Mutations in an antibody Fv against an Actinomycetes helix-turn-helix protein

A loop leucine, with an aspartate on one side and a proline close by on the other, marks the site where both antibody chains meet the target, a helix-turn-helix domain-containing protein from Actinomycetes. All structures and effects on binding here are computed, so they are plausible estimates and not measurements.

Target sequence: MITSSLTHEELLRLPAIVDLSTAARALGVGRTKAYELAKQDLFPCSVLRIGTSYRVRTADLLRLVGIERHGADQEDPSDRTGG

Starting Fv: VH: EVQLQQSGAELVKPGASVKLSCTASGFTFTDSSMHWVKQRPEQGLEWIGRINPKTGDTKYDPKFQGKATITADTSSNTAYLQLSSLTSEDTAVYYCARENFMDYWGQGTTLTVSS VL: DIVLTQSQKFMSTSVGDRVSVTCKASQNVDFFVAWYQQKPGQSPKALIYSNGFRASGVPDRFTGSGSGTDFTLTISNVQSEDLAEYFCQQLSTLPLTFGGGTKLEIK

Here is the predicted structure of the unmutated complex.
């Protein structure tokens, strides 16, 4: 089981979009490993690549760590496009 | 909602080439990697490779270098798998799948290579 | 390349039982393992991501555990619709690789 470096409350308070370092903490992944995975397109969820920046949607992180969001706007595909 | 619709079954002769297609809907095609997976009863699931539709970058299992070519057309939201110099070893079901975790799979395309 | 070994090719169980499907990686993959279910005549379906997160619509009776090289998919309260083949996959290193599969029969 993945052990997040963030508490449940900290995860729920994240902005809608976070940087890769924050995403790594949410998934309990070391920073160096997270960047390696992102570069190889192996990060556990979709990574938005804006120039040299990696960004991750918080909704995807919450889904991966098993946090349910009832009534939340998490099923909107446009939030995942970044493009 | 998310759908991956694959092209129909193919019956081809050895030595020929074939191009299989996978058309995506229900998500932004350029935001997800697209993968191809081969399945034979005795060989299980074999990852062929993937494409990043936004950049066109591909990665292949070395076993499929020179056999498989993966392309994508962002105007039609379609990924393609071309297989060349077909032999009986290429007879299989071929799946497309979205993302590294492969959260959605196409229905599969049966390819039969027969003399 | 990372080899995933599912040591039991076939398993038989009964409705209501608890069954565990194992997967051993030839080298450390941390927790980057996924599990897929393939019912007869169907394409594979995602069950478990990163050894613990259930895919959308997957019942709570499916759980994943393990890290490093040894991984387990556990199905509690087995149902008749769980008749399927189960595959593990590693996502730590390219090329992506799958286990050989475990066919679960329900008596």
């Amino acid at each position: 089981m993945i052990t997040s470096s963030l508490t449940h409350e900290e995860l729920l308070r994240l902005p809608a979009i976070v940087d890769l370092s924050t995403a790594a903490r949410a998934l309990g992944v070391g920073r160096t490993k997270a960047y390696e995975l992102a570069k190889q397109d192996l990060f556990p969820c979709s990574v938005l690549r804006i120039g040299t920046s990696y960004r991750v949607r918080t909704a995807d992180l919450l889904r991966l760590v098993g946090i349910e969001r009832h009534g939340a706007d998490q099923e909107d595909p446009s939030d995942r496009t970044g493009g | 909602e998310v759908q991956l619709q694959q092209s129909g079954a193919e019956l081809v002769k050895p030595g020929a080439s074939v191009k299989l297609s996978c058309t995506a809907s229900g998500f932004t095609f350029t935001d997800s990697s697209m993968h191809w997976v081969k399945q034979r009863p005795e060989q299980g699931l074999e990852w062929i490779g993937r494409i990043n539709p936004k950049t066109g970058d591909t990665k292949y299992d070395p076993k499929f270098q020179g056999k498989a070519t993966i392309t994508a057309d962002t105007s039609s939201n379609t990924a393609y798998l071309q297989l060349s110099s077909l032999t009986s070893e290429d007879t299989a079901v071929y799946y497309c799948a979205r993302e590294n975790f492969m959260d959605y799979w196409g229905q599969g395309t049966t390819l039969t290579v027969s003399s | 390349d990372i080899v995933l070994t599912q040591s039991q090719k076939f398993m038989s169980t009964s409705v209501g039982d608890r069954v565990s499907v194992t997967c051993k990686a030839s080298q450390n993959v941390d927790f980057f393992v996924a599990w897929y279910q393939q019912k007869p005549g169907q394409s594979p379906k995602a069950l478990i991501y990163s050894n613990g997160f259930r895919a959308s619509g997957v019942p709570d009776r499916f759980t994943g555990s393990g890290s490093g090289t040894d991984f387990t998919l556990t199905i509690s309260n087995v149902q008749s619709e769980d008749l399927a083949e189960y595959f593990c996959q590693q996502l730590s290193t390219l090329p992506l690789t799958f286990g050989g599969g475990t066919k679960l029969e329900i008596k």

Numbering runs sequentially along each chain and follows no antibody scheme. Binder residues are marked heavy or light, and all others belong to the target. At the start, heavy R50, heavy N100 and light L94 meet the target around D41 and L42, while heavy F101, light F32 and light F53 cover a largely nonpolar surface that includes V29, L37, P44, L64 and V65. Each variant is made from the working design, the best so far.

Incorporating heavy N100L and light S50Y is predicted to leave affinity about the same. In CDR-H3, the leucine keeps the asparagine's contact with L42 but cannot make its hydrogen bond to the D41 backbone. The tyrosine reaches P44 as well as I2, and the pose shifts. Gains and losses may cancel, and neither mutation is kept.

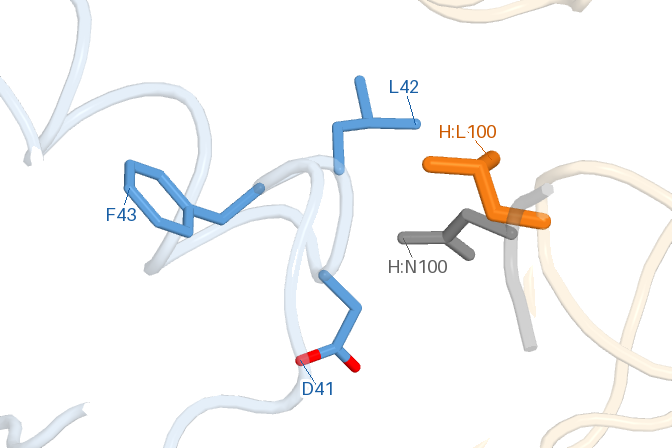
Heavy N100L beside target D41, L42 and F43, with the old side chain gray, the new one orange and target residues blue. Only one of the repeated predictions is pictured each time, with dashes for its possible hydrogen bonds; the text goes by what most predictions agree on, which may be fewer bonds.

Heavy G26D makes the Fv bind no differently in the model. Neither residue has a lasting target contact from this CDR-H1 position, which probably explains why the added charge matters little. Glycine stays.

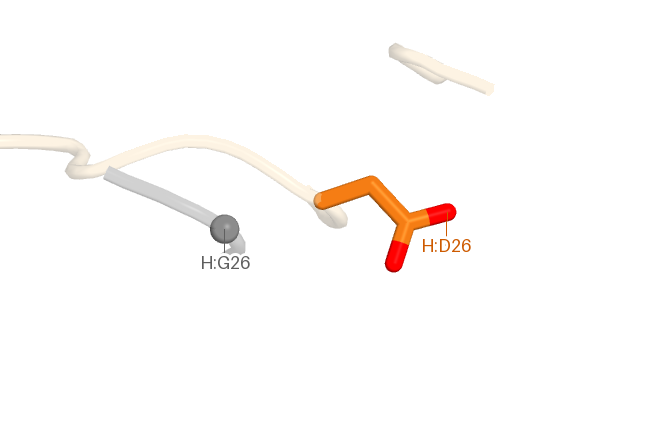
Heavy G26D, with no target residue near enough to draw.

Relative to the working design, heavy N100P with light T93N is expected to bind about the same. Proline rests against L42 without the hydrogen bond to D41, and light N93 only grazes K33 and L42. In the shifted pose, heavy R50 and heavy N52 make new polar contacts with D41, perhaps compensating. The pair is not carried forward.

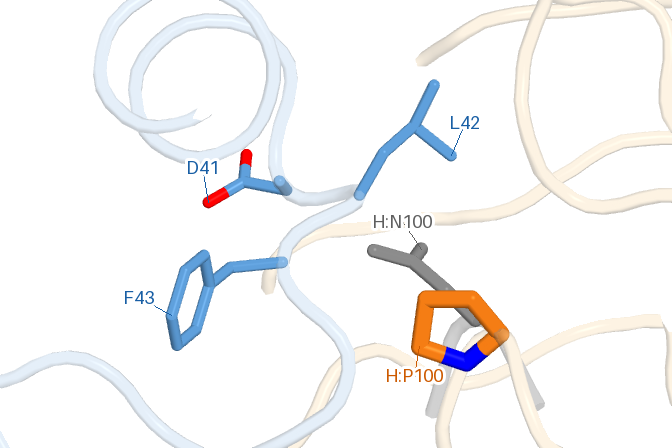
Heavy N100P beside target D41, L42 and F43.

Incorporating light D30E and light L94I is predicted to reduce affinity. Beforehand, light D30 only brushes K33, while light L94 lies against L42. The variant cannot be placed reliably on the target. Isoleucine branches closer to the backbone and may fit L42 poorly, but the two effects cannot be separated, and both mutations are dropped.

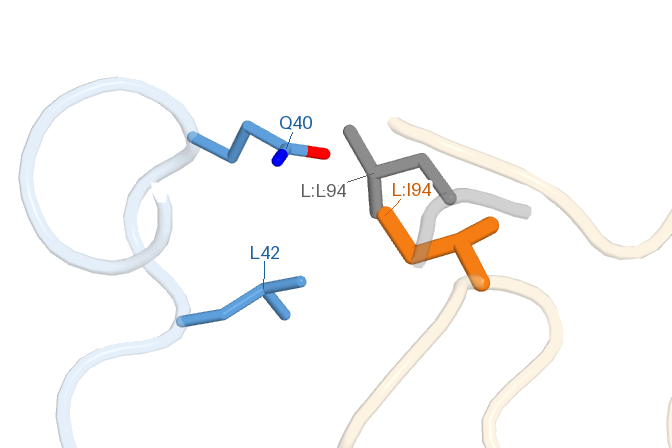
Light L94I beside target Q40 and L42.

Light F53Y leaves modelled binding much as it was. The CDR-L2 phenylalanine touches I2, L64 and V65, whereas tyrosine keeps only V65 as the pose moves. The lost contacts bring no evident penalty, possibly because an aromatic ring remains. Phenylalanine stays.

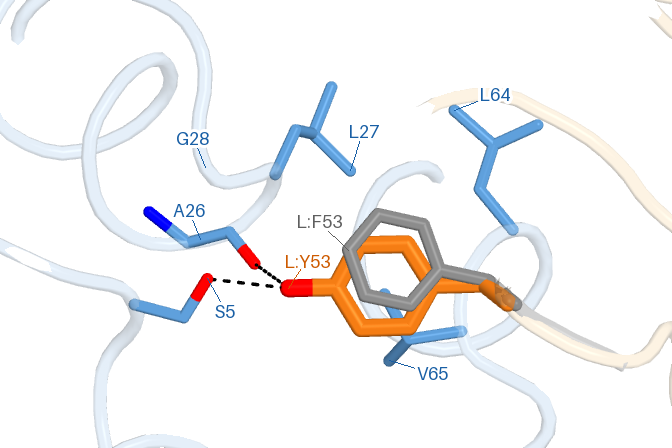
Light F53Y near target L27, L64 and V65, with the old binder laid onto the new pose.

Compared with the working design, heavy D31E is expected to bind equally well. The aspartate scarcely reaches S46, and the longer glutamate finds no stable partner, so little seems to be at stake. Light S50 and light F53 lose touch with I2 at no apparent cost. The mutation is set aside.

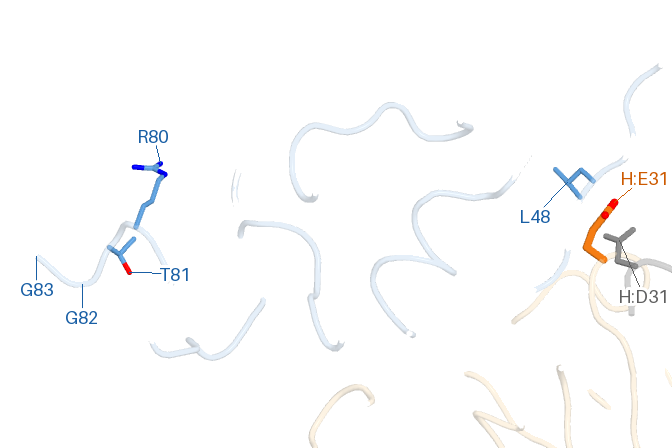
Heavy D31E with target L48 and R80 through G83.

Incorporating heavy D31E together with heavy N100I is predicted to lower affinity. The asparagine had bonded to the D41 backbone and touched L42, but no dependable pose emerges for the variant. Since heavy D31E alone is neutral, isoleucine is the likelier cause. Its branched shape may matter more than the missing hydrogen bond, which the leucine and proline variants also lack. Neither mutation is kept.

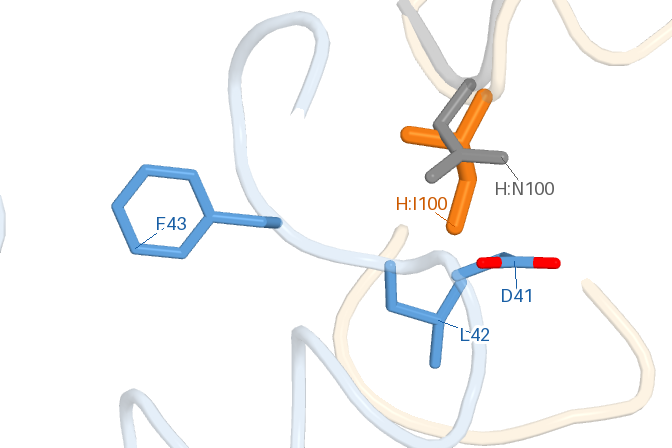
Heavy N100I near target D41, L42 and F43, with the variant laid onto the earlier design's pose.

Light L94A makes the Fv bind worse in the model. Leucine at this CDR-L3 position sits against L42, and with alanine the placement of the Fv becomes uncertain. A methyl group is presumably too small to cover the target leucine. The starting design remains the working design.

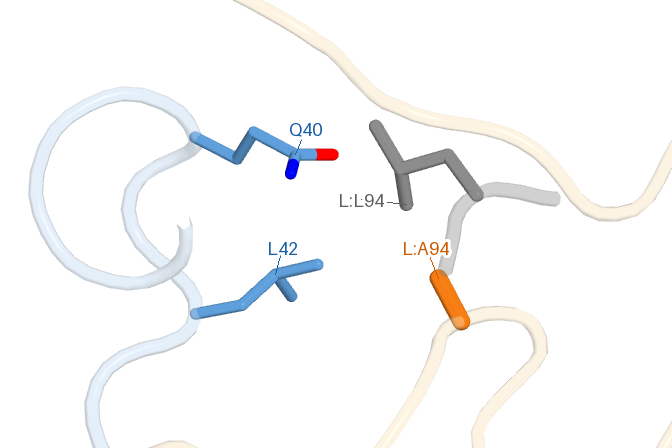
Light L94A beside target Q40 and L42.

Relative to that design, light L94H is expected to bind better. Histidine preserves the contact with L42. Heavy R50 trades its hydrogen bonds to the Q40 and D41 backbone for a salt bridge with D41, and heavy D103 reaches R63. A flat, polar ring may cover L42 while suiting its polar neighbours better than leucine does. This variant becomes the working design.

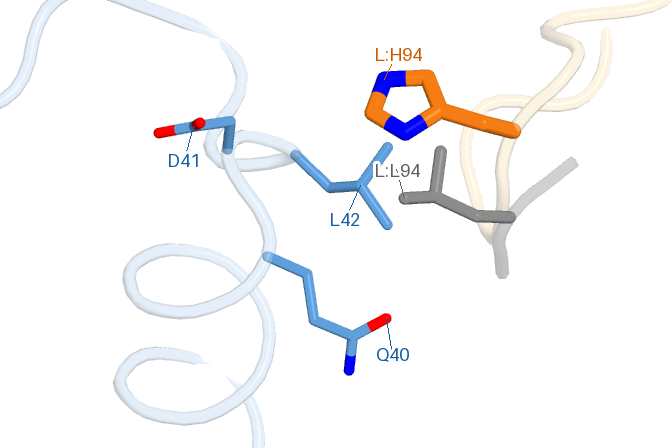
Light L94H beside target Q40, D41 and L42.

Incorporating light F31R and light N51L is predicted to boost affinity. In CDR-L1, the phenylalanine's contact with I2 gives way to a hydrogen bond from arginine to the G28 backbone. In CDR-L2, an asparagine with no regular partner becomes a leucine nestled against L27 and V29. Either the new bond or the added nonpolar burial could be responsible, and both mutations are carried forward.

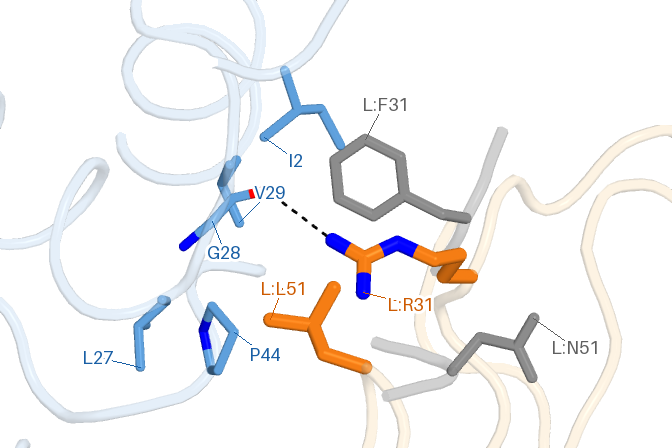
Light F31R and light N51L with target I2, L27, G28, V29 and P44.

Light F32Y makes no clear difference to computed binding. Both rings lie against K33 and L37, so the hydroxyl appears to add little. Elsewhere, heavy E99 gains a hydrogen bond to the S46 backbone and heavy D31 loses its packing against R57. Phenylalanine is retained.

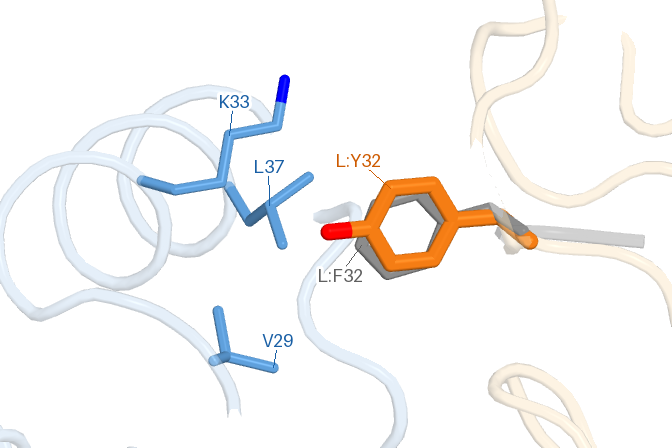
Light F32Y beside target V29, K33 and L37.

Against the working design, heavy G26H with heavy N100Y is expected to bind worse. The histidine, like the glycine, has no consistent target contact. Heavy N100 bonds to the backbone of D41 and F43, whereas tyrosine bonds to that of L42 and F43 and presses on L42, F43 and P44. The pose shifts, and heavy D31 loses contacts with S46 and R57. The bulky ring may gain local contact at the expense of overall fit, though it is not tested alone. Both mutations are dropped.

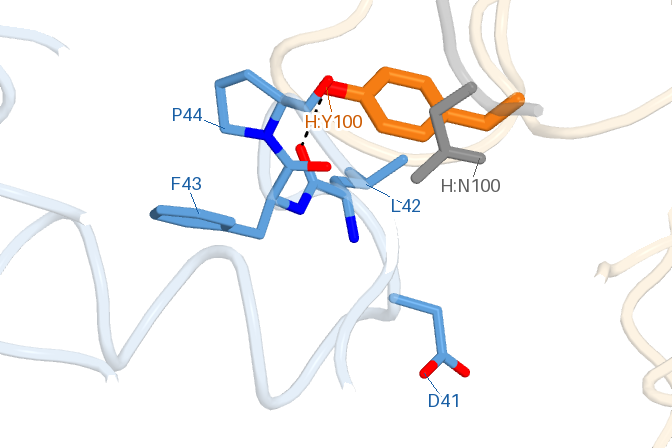
Heavy N100Y beside target D41, L42, F43 and P44.

Incorporating light F32Y and light F53Q is predicted to weaken binding. Glutamine touches L64, V65 and G66 but gives up the phenylalanine's contact with L27. Light Y32 now only skims its neighbours, and light L51 loses V29. Because light F32Y alone is neutral, removing the ring at light position 53 is the likelier cause. The working design is unchanged.

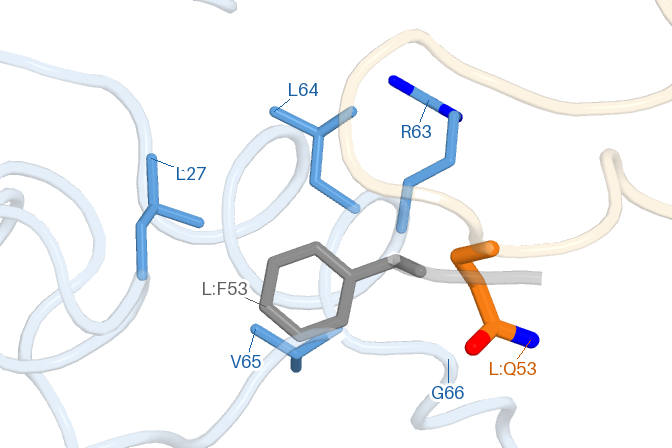
Light F53Q with target L27, R63, L64, V65 and G66.

Light F53R makes the Fv a poorer binder in the model. Arginine stretches across M1, L64, V65 and G66 and hydrogen-bonds to the V65 backbone, yet it too leaves L27. This nonpolar patch seems to prefer an aromatic ring to a flexible polar chain, even one that reaches further. Phenylalanine stays.

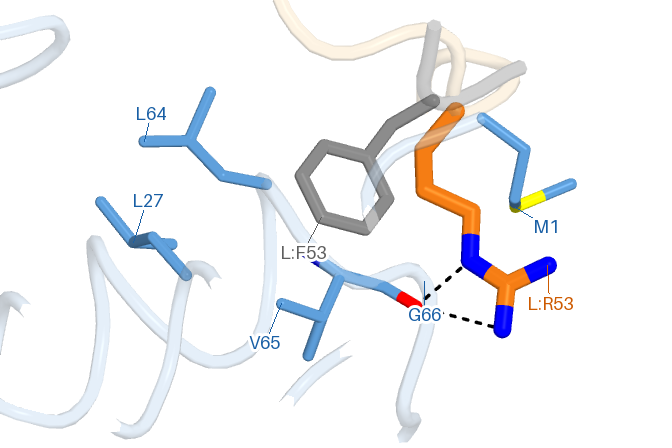
Light F53R with target M1, L27, L64, V65 and G66.

Relative to the working design, heavy K54Q with light S92N is expected to bind better. Heavy position 54 has no settled contact before or after. Light S92 by now only brushes K33, L37 and L42, while the longer asparagine hydrogen-bonds to K33. Heavy N100 also gains contact with P44, and heavy F101 forms a backbone-to-backbone hydrogen bond with it. The contacts point to light N92, although removing the lysine's charge could also help. Both mutations join the working design.

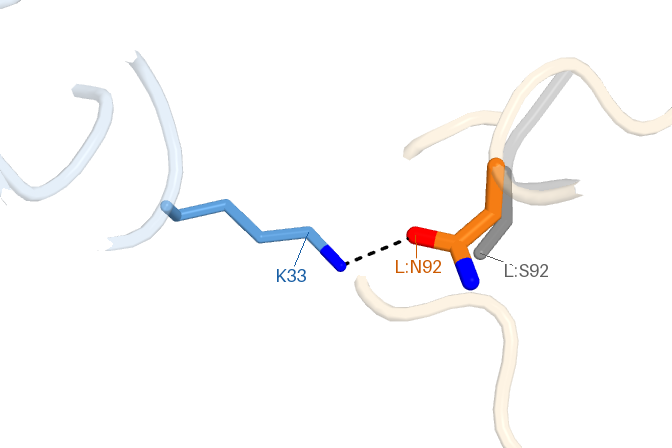
Light S92N beside target K33.

Incorporating light F53Y and light H94L is predicted to reduce affinity. Tyrosine keeps L27, L64 and V65 and adds a hydrogen bond to the L27 backbone. Leucine still touches L42, but heavy R50 returns to bonding with the Q40 and D41 backbone, and heavy F101 loses its bond to P44. The earlier single mutations suggest that giving up the histidine carries the cost. Neither mutation is kept.

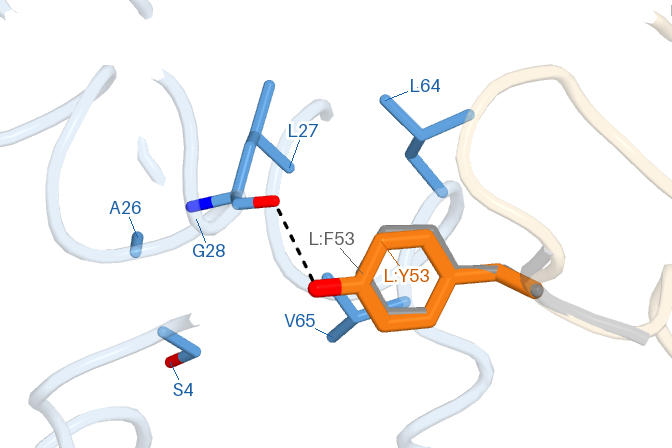
Light F53Y with target A26, L27, G28, L64 and V65.

Light F32Y with light T93N makes the Fv bind far worse in the model. Tyrosine holds K33 and L37 but loses the phenylalanine's contacts with V29 and P44, while light position 93 only grazes L42 either way. Each mutation has appeared in a neutral variant of an earlier design, and these modest contact changes do not explain so large a drop. Both are discarded.

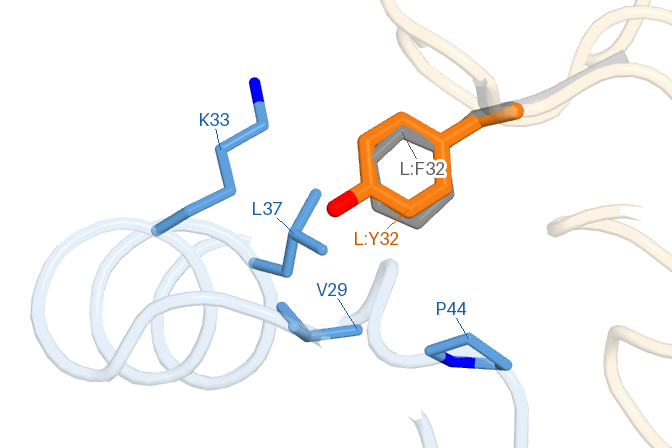
Light F32Y beside target V29, K33, L37 and P44.

The best design overall carries heavy K54Q and light F31R, N51L, S92N and L94H. It is predicted to bind far better than the start, with moderate confidence in its modelled interface.

Final Fv: VH: EVQLQQSGAELVKPGASVKLSCTASGFTFTDSSMHWVKQRPEQGLEWIGRINPQTGDTKYDPKFQGKATITADTSSNTAYLQLSSLTSEDTAVYYCARENFMDYWGQGTTLTVSS VL: DIVLTQSQKFMSTSVGDRVSVTCKASQNVDRFVAWYQQKPGQSPKALIYSLGFRASGVPDRFTGSGSGTDFTLTISNVQSEDLAEYFCQQLNTHPLTFGGGTKLEIK

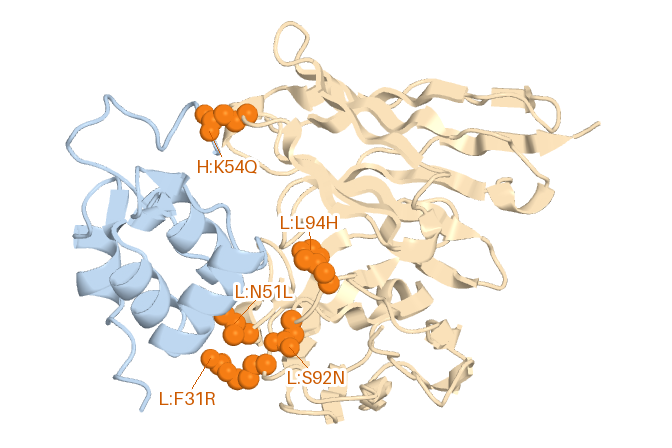
The whole final complex, with the target pale blue, the binder pale orange and the side chains that differ from the start as orange spheres.

The predictions favor a binder that covers the target's nonpolar surface and pairs with the polar groups around it. The cover comes from light F32 on V29, K33, L37 and P44, leucine at light 51 on L27 and V29, an aromatic ring at light 53 on L27, L64 and V65, and heavy F101 on C45, R63 and L64. At the loop, they favor histidine at light 94 against L42, the only gain traced to a single mutation, with heavy R50 pairing with D41 and heavy N100 bonding to the backbone. Around the edge, arginine at light 31 and asparagine at light 92 hydrogen-bond to G28 and K33, heavy D31 pairs with R57, and heavy E99 and heavy D103 pair with R63.

The predictions argue against alanine at light 94 and flexible polar side chains at light 53. On the weaker evidence of paired mutations, they also disfavor isoleucine at light 94, isoleucine or tyrosine at heavy 100, and light F32Y combined with light T93N.